Target, a Cupin_2 domain-containing protein from Hyphomicrobiales: MPQFGRDDPSYDIADLRDYDLPPEAPALAQGLFRFNGINLRHCVIENGATDWLRHVDSDALFQVLDGELLVDLRLPDDAGIRNIVVKAGQVISIHAGVEHRTYSHGRAVLLVMDALAA

Starting binder, a nanobody (VHH): QVQLQESGGGLVQAGGSLRLSCAASGNINSDIFMGWYRQAPGKEREFVAGILNGIEVWADSVKGRFTISRDNAKNTVYLQMNSLKPEDTAVYYCAAIDVFTEKAYWGQGTQVTVSS

Co-folded model of the target and the binder:
Amino acid sequence: MPQFGRDDPSYDIADLRDYDLPPEAPALAQGLFRFNGINLRHCVIENGATDWLRHVDSDALFQVLDGELLVDLRLPDDAGIRNIVVKAGQVISIHAGVEHRTYSHGRAVLLVMDALAA
Amino acid sequence: QVQLQESGGGLVQAGGSLRLSCAASGNINSDIFMGWYRQAPGKEREFVAGILNGIEVWADSVKGRFTISRDNAKNTVYLQMNSLKPEDTAVYYCAAIDVFTEKAYWGQGTQVTVSS
Repeated sequence: MPQFGRDDPSYDIADLRDYDLPPEAPALAQGLFRFNGINLRHCVIENGATDWLRHVDSDALFQVLDGELLVDLRLPDDAGIRNIVVKAGQVISIHAGVEHRTYSHGRAVLLVMDALAA
Repeated sequence: QVQLQESGGGLVQAGGSLRLSCAASGNINSDIFMGWYRQAPGKEREFVAGILNGIEVWADSVKGRFTISRDNAKNTVYLQMNSLKPEDTAVYYCAAIDVFTEKAYWGQGTQVTVSS
């Protein structure tokens, strides 16, 4: 089969309007491309919450492109759960090992960055 | 492209433990989410736990009882299930999802039965 639109090794391009992960994917971000050891991904959250996540060996960075993202962090030392609002135009860095869950009361569009696993 | 082989299911008493294994063959890289799903009779298939690029993901229903891990040398994902309850009874499916191509690959499933 011919490869659609990906014959030029000079660059990579992605259309953030295309979000087609299978329905079974548990709040996974669609992979866009890699650069300089960074995995760049795209995610849309619509009227729901992700499952709980933990980045074992890297920080994770979430840039909110549209909408509002709500983030639950499981605080250390049994201090409970922190709810943080991240608005469009803001960025949050969640440190390695921190358990988190994201959700939106409407639609939130995110760019997600983390380090590639070794 | 990606073939999955599950093992480790069976019958166990409540409070017991089982370890499921999912060996993958073919082109496996850090862009492949590997995870476990389960389907009880009369219910929809639900996500259990999985791993992508060093990111562990789990459903609230199994938090603290199930642990996901990956052996990159063997291209195998493990689901350690502890403190099993009768409501964990289901067919457990391994899945691999390529987050770039969005293609999903499924195993045939392995039965886990937890008796009281």

The site combines target strands, around Arg34 and from Trp52 to His55, with loops that include the stretch from Leu21 to Gly31 and the tail at Leu116 and Ala117. The nanobody meets it with its three CDR loops and part of its framework. Residues are numbered sequentially along each chain, not by an antibody scheme. All structures and binding effects here are computed, and none is measured.

Each mutant carries replacements in the binder and is compared with the reference, the best design so far. The starting binder is the first reference.

We begin with Trp58Glu in CDR2. The tryptophan pairs its backbone with target Trp52 and packs against Trp52, Leu53, Arg54 and Glu99. The mutant's complex is likely far looser than the reference's, and no reliable pose emerges. Glutamate probably cannot replace the broad indole surface, and it brings negative charge toward target Glu99.

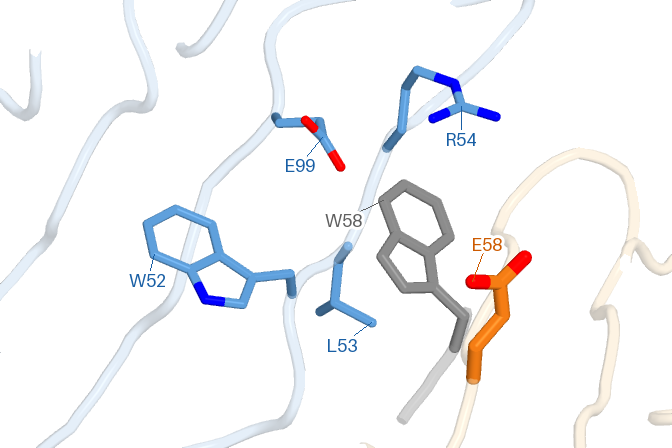
Trp58Glu beside target Trp52, Leu53, Arg54 and Glu99, with the old side chain gray, the new one orange and the target blue. These views use one predicted model apiece and draw its polar contacts as dashes; only those that persist from model to model count as bonds in the text.

Trp58Phe/Val99Thr changes the same tryptophan along with a CDR3 valine whose backbone bonds to target Gly31. With both in place, predicted binding is much weaker, and the binder's position is uncertain. A smaller aromatic ring may be insufficient at 58, though the polar threonine could also be responsible.

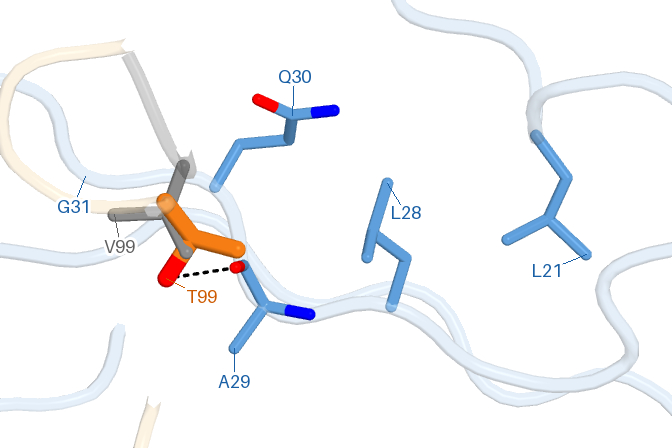
Val99Thr near target Leu28, Ala29, Gln30 and Gly31.

Asp31Ser concerns a CDR1 aspartate that forms a salt bridge with target Arg34. The prediction is impaired binding, with no dependable pose. Serine can hydrogen-bond but has no charge, so this single replacement suggests that the ion pair matters.

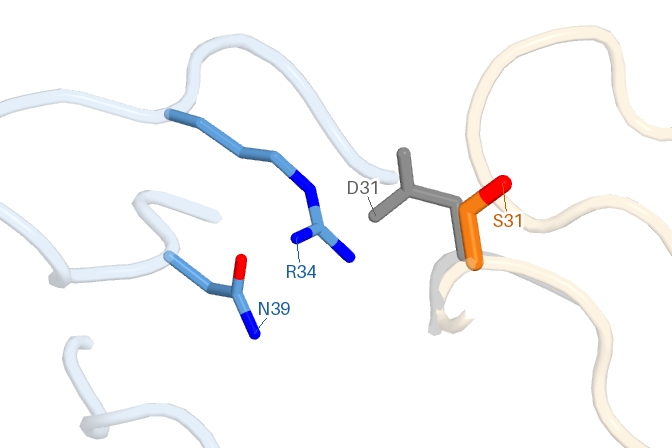
Asp31Ser with target Arg34 and Asn39.

Trp58Asp/Val99Ile revisits the residues facing target Trp52 and Gly31. Swapped into the reference, the pair sharply impairs modelled binding and leaves the docking unresolved. Isoleucine's effect cannot be separated out, but loss of the indole is common to all three mutants at 58 and is the likelier cause.

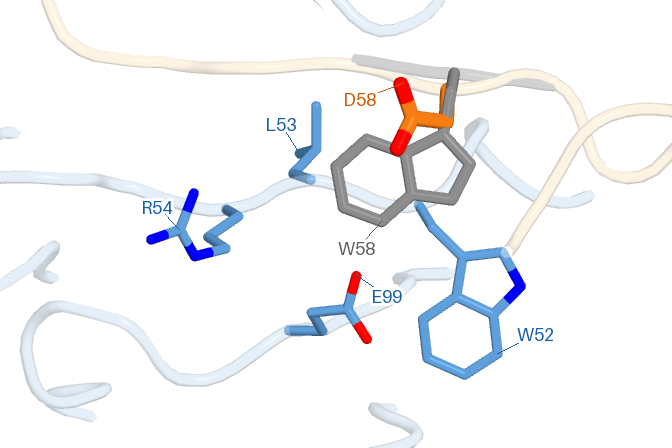
Trp58Asp against target Trp52, Leu53, Arg54 and Glu99.

Next is Gly54Asn/Glu102Arg. Gly54 in CDR2 pairs its backbone with target Val56. Glu102 in CDR3 lies along target Asp20, Leu21 and Pro22 and hydrogen-bonds to Gln30. This is likely a better binder, and it becomes the reference. Asn54 keeps the backbone pairing and adds a hydrogen bond to target Ser58, while Arg102 packs on the same loop without placing a like charge beside Asp20. Either the new bond or the relieved repulsion could explain the gain.

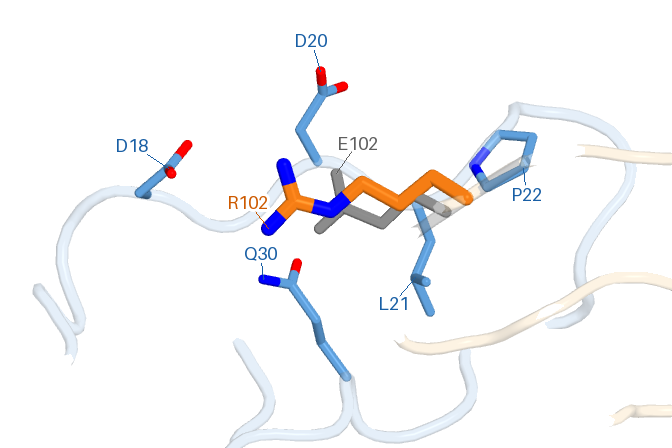
Glu102Arg near target Asp20, Leu21, Pro22 and Gln30.

Ser30Ile/Arg102Tyr replaces that arginine and a CDR1 serine that only grazes target Arg41 and Leu116. Binding is predicted to be enhanced, and both replacements are carried forward. Ile30 packs on target Leu116. Tyr102 extends its packing to target Pro23 and hydrogen-bonds to the backbone of Leu28 and Gln30. An aromatic ring plausibly suits this proline-rich loop, although the isoleucine may share the credit.

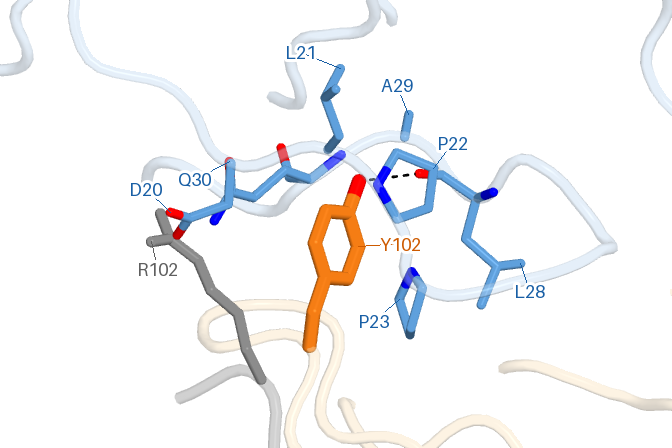
Arg102Tyr along target Asp20 to Pro23 and Leu28 to Gln30.

Asn53Arg/Tyr102Ser exchanges the new tyrosine and a CDR2 asparagine that bonds to the backbone of target Ala115 and Ala117. The resulting complex is likely looser than the reference's. Arg53 gains a salt bridge with target Asp114 but sits near the positive Arg41, and Ser102 makes only a hydrogen bond to the target backbone at Asp20. The ion pair apparently does not repay the lost packing and hydrogen bonds.

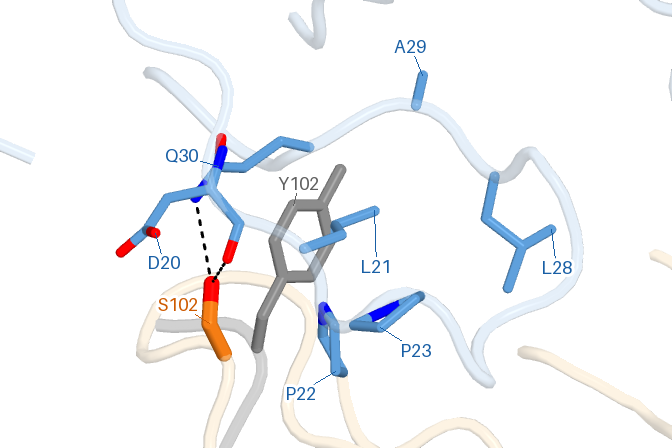
Tyr102Ser beside target Asp20 to Pro23 and Leu28 to Gln30.

In Phe33Leu/Leu52Gly, the CDR1 phenylalanine rests on target Pro26 and Leu28, and the CDR2 leucine just brushes target Arg41. With these replacements, computed binding is much weaker. Neither new residue holds a steady contact, and framework Arg45 loses a salt bridge with target Glu24. Shrinking both side chains may leave a hollow, and glycine may also loosen CDR2.

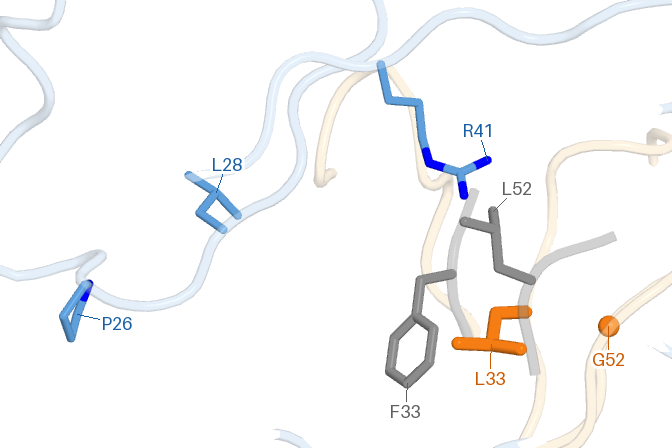
Phe33Leu and Leu52Gly with target Pro26, Leu28 and Arg41.

Val57Ala trims a CDR2 side chain that packs on target Pro26 and Leu53. The model gives improved binding, and this mutant becomes the reference. Alanine touches target Pro26, Trp52 and Leu53 only lightly, while framework Tyr37 gains packing on target Glu24. The contacts do not fully explain the gain, but a smaller residue may let its neighbors settle better.

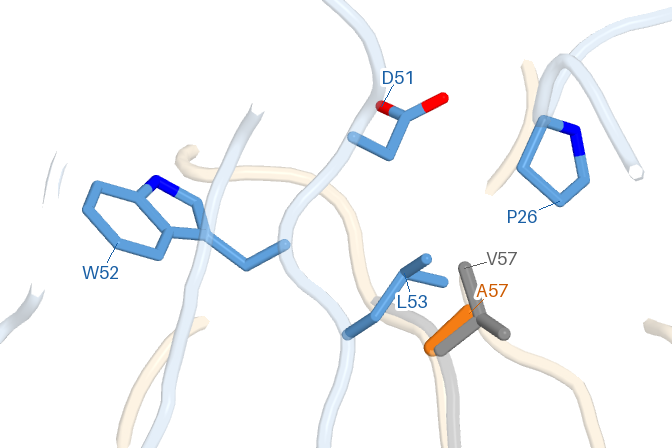
Val57Ala among target Pro26, Asp51, Trp52 and Leu53.

Ile55Lys/Ala57Asp changes that alanine and the nearby isoleucine, which packs on target Leu53 and His55. Introduced together, they greatly impair predicted binding, and no trustworthy pose is found. Burying charges against largely nonpolar surface is probably costly, and Asp57 would also lie near target Asp51.

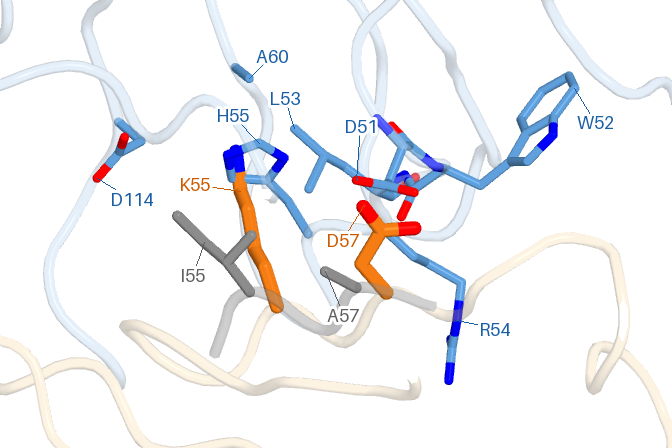
Ile55Lys and Ala57Asp, laid onto the earlier design's pose, near target Asp51, Leu53, His55 and Asp114.

Ala104Ile enlarges a CDR3 residue with no steady target contact. It is likely a poorer binder than the reference. Isoleucine reaches target Pro22 and Glu24, but binder Tyr37 shifts its hydrogen bond from target Ala25 to Glu24, and the salt bridge from binder Arg45 to Glu24 disappears. The added bulk seems to disturb more than it contributes.

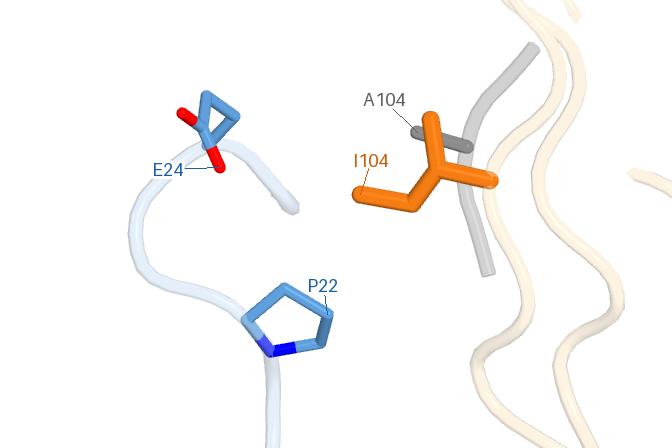
Ala104Ile beside target Pro22 and Glu24.

Phe33Leu/Lys103Glu again replaces the ring on target Pro26 and Leu28, now with a CDR3 lysine that has no stable contact. Binding is expected to be enhanced, and both replacements enter the reference. Leu33 packs on target Pro26, Glu103 stays clear of the target, and binder Asn54 gains a hydrogen bond to target Asp57 and packing on Leu116. Neither replacement clearly accounts for the gain. Since Leu33 is tolerated here, Leu52Gly becomes the likelier cause of the earlier loss.

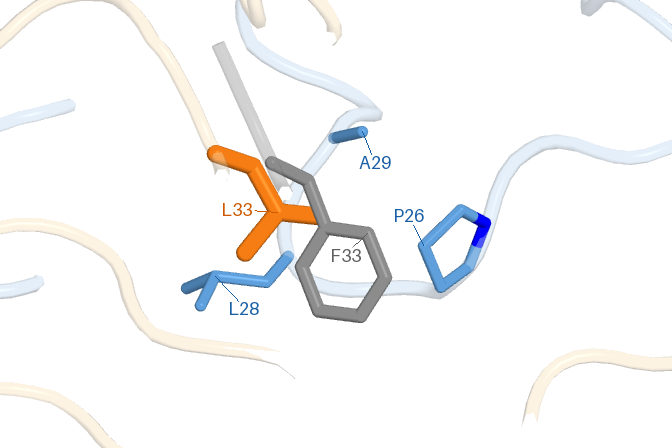
Phe33Leu with target Pro26, Leu28 and Ala29.

Consider Ile55Val/Phe100Tyr. In the current reference, Ile55 packs on target Leu28, His55 and Asp114, and Phe100 in CDR3 covers target Gly31 to Arg34 and Asn39. The mutant likely forms a far looser complex. Val55 touches target Leu53 and His55, and Tyr100 retains only Gly31 and Leu32. The hydroxyl may not fit where the phenyl ring sat, and valine may be too short.

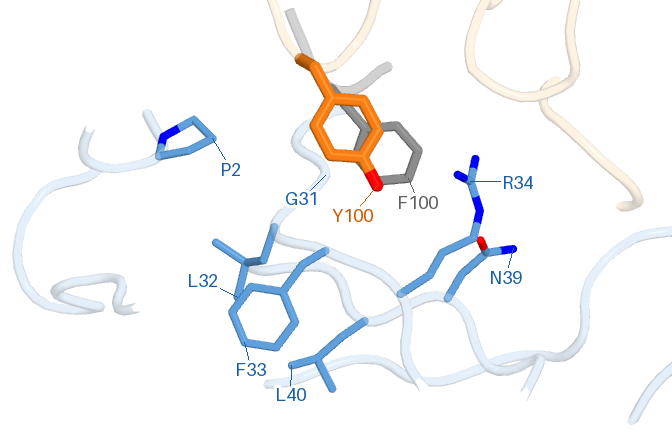
Phe100Tyr near target Gly31, Leu32, Phe33, Arg34 and Asn39.

Leu52Pro/Tyr102Thr alters a leucine now resting on target Leu28, and the tyrosine that packs on target Pro22, Ala29 and Gln30 and bonds to the Gly31 backbone. With the pair in place, predicted binding is far weaker, without a well-defined pose. Proline may distort CDR2, and threonine, like serine, is probably too small to span the target loop.

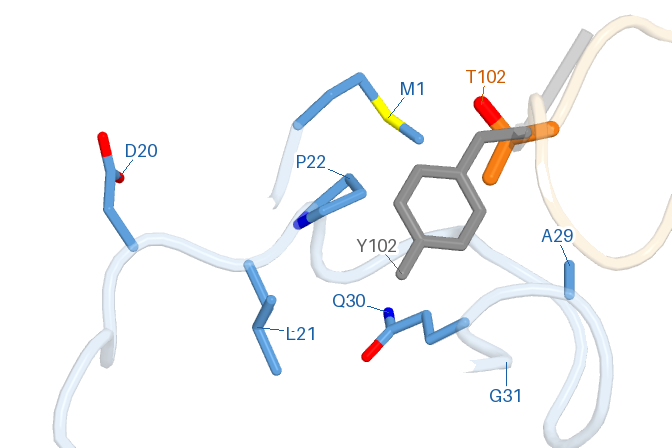
Tyr102Thr with target Pro22, Ala29, Gln30 and Gly31.

In Ile30Glu/Ala57Tyr, the isoleucine packs on target Leu116 and bonds through its backbone to Arg34, while the alanine skims target Leu28, Trp52 and Leu53. The calculation indicates impaired binding. Yet Glu30 forms a salt bridge with target Arg34, and Tyr57 packs on Pro26, Leu28 and Leu53. Binder Asn54 and Ile55 lose packing, so the ring may crowd CDR2, consistent with alanine outperforming valine there.

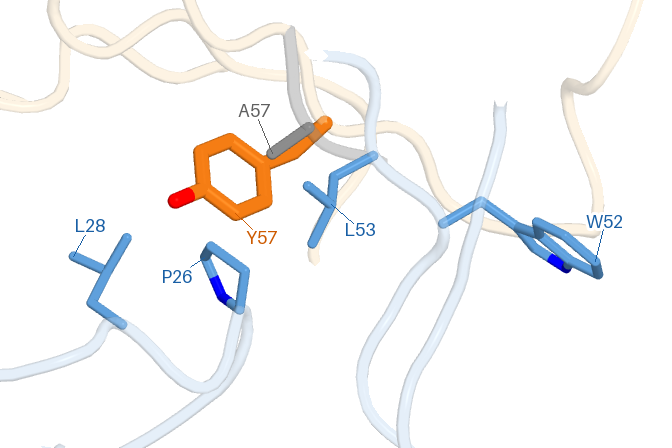
Ala57Tyr against target Pro26, Leu28, Trp52 and Leu53.

Ile55Ala/Phe100Tyr returns to the isoleucine on target Leu28, His55 and Asp114 and the phenylalanine over Gly31 to Arg34. Placed in the reference, these replacements severely impair computed binding. Ala55 keeps only target His55. Tyr100 gains a backbone hydrogen bond to target Gln30 but again loses Phe33, Arg34 and Asn39. Both tyrosine mutants also shorten residue 55, so the two effects remain entangled.

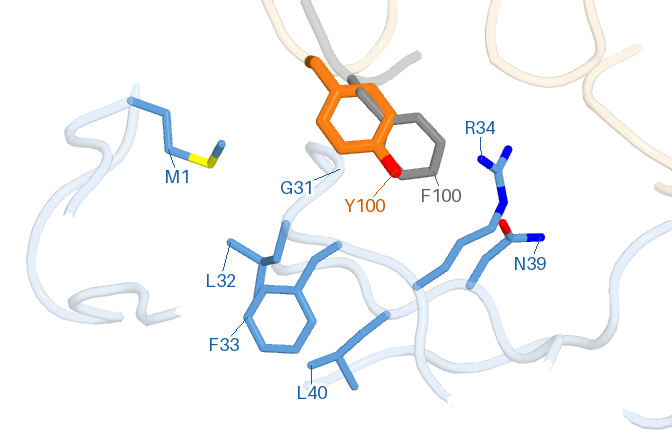
Phe100Tyr beside target Gly31 to Arg34, Asn39 and Leu40.

Leu33Ile/Leu52Val changes the leucines that sit on target Pro26 and Leu28, respectively. This is likely a much poorer binder. Both new side chains touch target Leu28, residue 33 leaves Pro26, and binder Asn54 loses its contacts with target Asp57 and Leu116. Isoleucine and valine branch closer to the backbone than leucine, so shape may matter here as much as hydrophobicity.

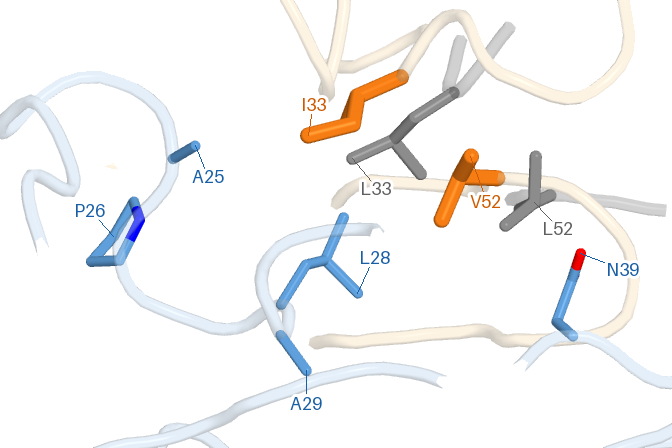
Leu33Ile and Leu52Val near target Pro26, Leu28 and Ala29.

Leu52Tyr/Val99Trp enlarges the leucine on target Leu28 and a valine that packs on target Ala29 and pairs its backbone with Gly31. Binding is predicted to be greatly reduced. Tyr52 trades target Leu28 for a hydrogen bond to Asn39, and Trp99 reaches target Arg41 but loses the backbone pairing. The large rings probably displace surrounding contacts, since binder Phe47, Asn54 and Ile55 all lose packing.

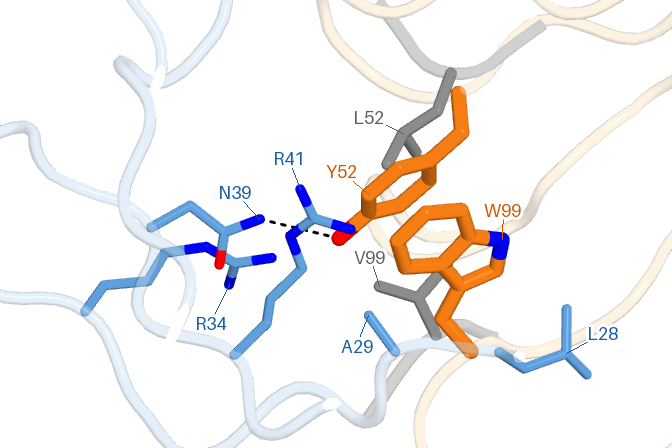
Val99Trp and Leu52Tyr with target Leu28, Ala29, Asn39 and Arg41.

Asp31Ile/Asn54Tyr replaces the salt-bridge partner of target Arg34 and an asparagine that bonds to target Val56, Asp57 and Ser58 and packs on Leu116 and Ala117. The complex is likely far looser than the reference's, and the binder cannot be placed reliably. Losing the charge at 31 was already unfavorable alone, and tyrosine may be too bulky for the polar niche at 54.

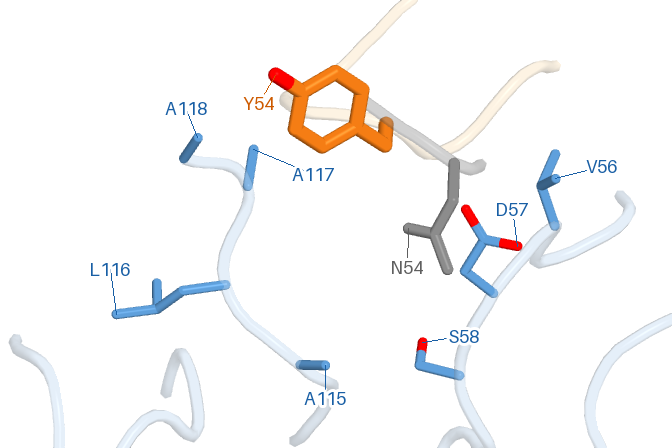
Asn54Tyr among target Val56, Asp57, Ser58, Leu116 and Ala117.

The best design overall carries Ser30Ile/Phe33Leu/Gly54Asn/Val57Ala/Glu102Tyr/Lys103Glu. It is predicted to bind far better than the starting nanobody, and its interface is modelled with confidence.

Its sequence: QVQLQESGGGLVQAGGSLRLSCAASGNINIDILMGWYRQAPGKEREFVAGILNNIEAWADSVKGRFTISRDNAKNTVYLQMNSLKPEDTAVYYCAAIDVFTYEAYWGQGTQVTVSS

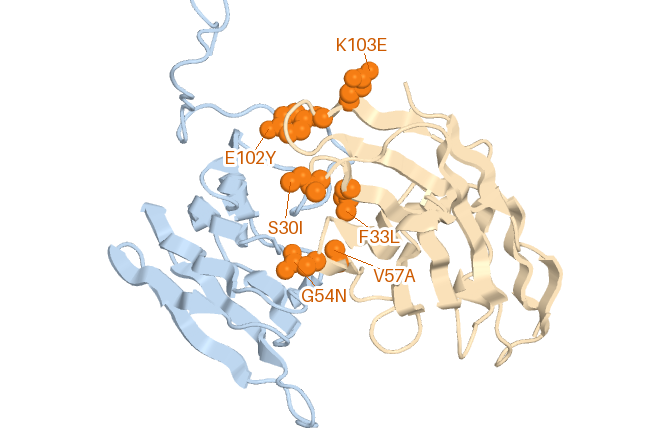
The whole final complex, with the target pale blue, the binder pale orange and the side chains that differ from the start as orange spheres.

For this target, the predictions favor a CDR2 that pairs its backbone with target Trp52, Arg54 and Val56. Single replacements give the clearest evidence for its needs: tryptophan at binder position 58, a small alanine at 57, an acid at 31 facing target Arg34, and a small residue at 104. Binder Glu56 and Asp60, never varied, supply salt bridges to target Arg54 and Arg101.

Paired replacements give less certain support for the rest. They favor binder Asn54 for hydrogen bonding, Ile30 against target Leu116, and Leu33, Leu52 and Ile55 around target Pro26 and Leu28. In CDR3 they favor Val99 beside target Gly31, Phe100 over the adjoining strand, and Tyr102 across the proline-rich loop.

The predictions argue against charge at binder positions 55, 57 or 58, shorter side chains at 52, 55 or 102, and extra bulk at 52, 54, 57, 99, 100 or 104. A new salt bridge or added packing is no guarantee of better predicted binding when it comes at the cost of contacts already in place.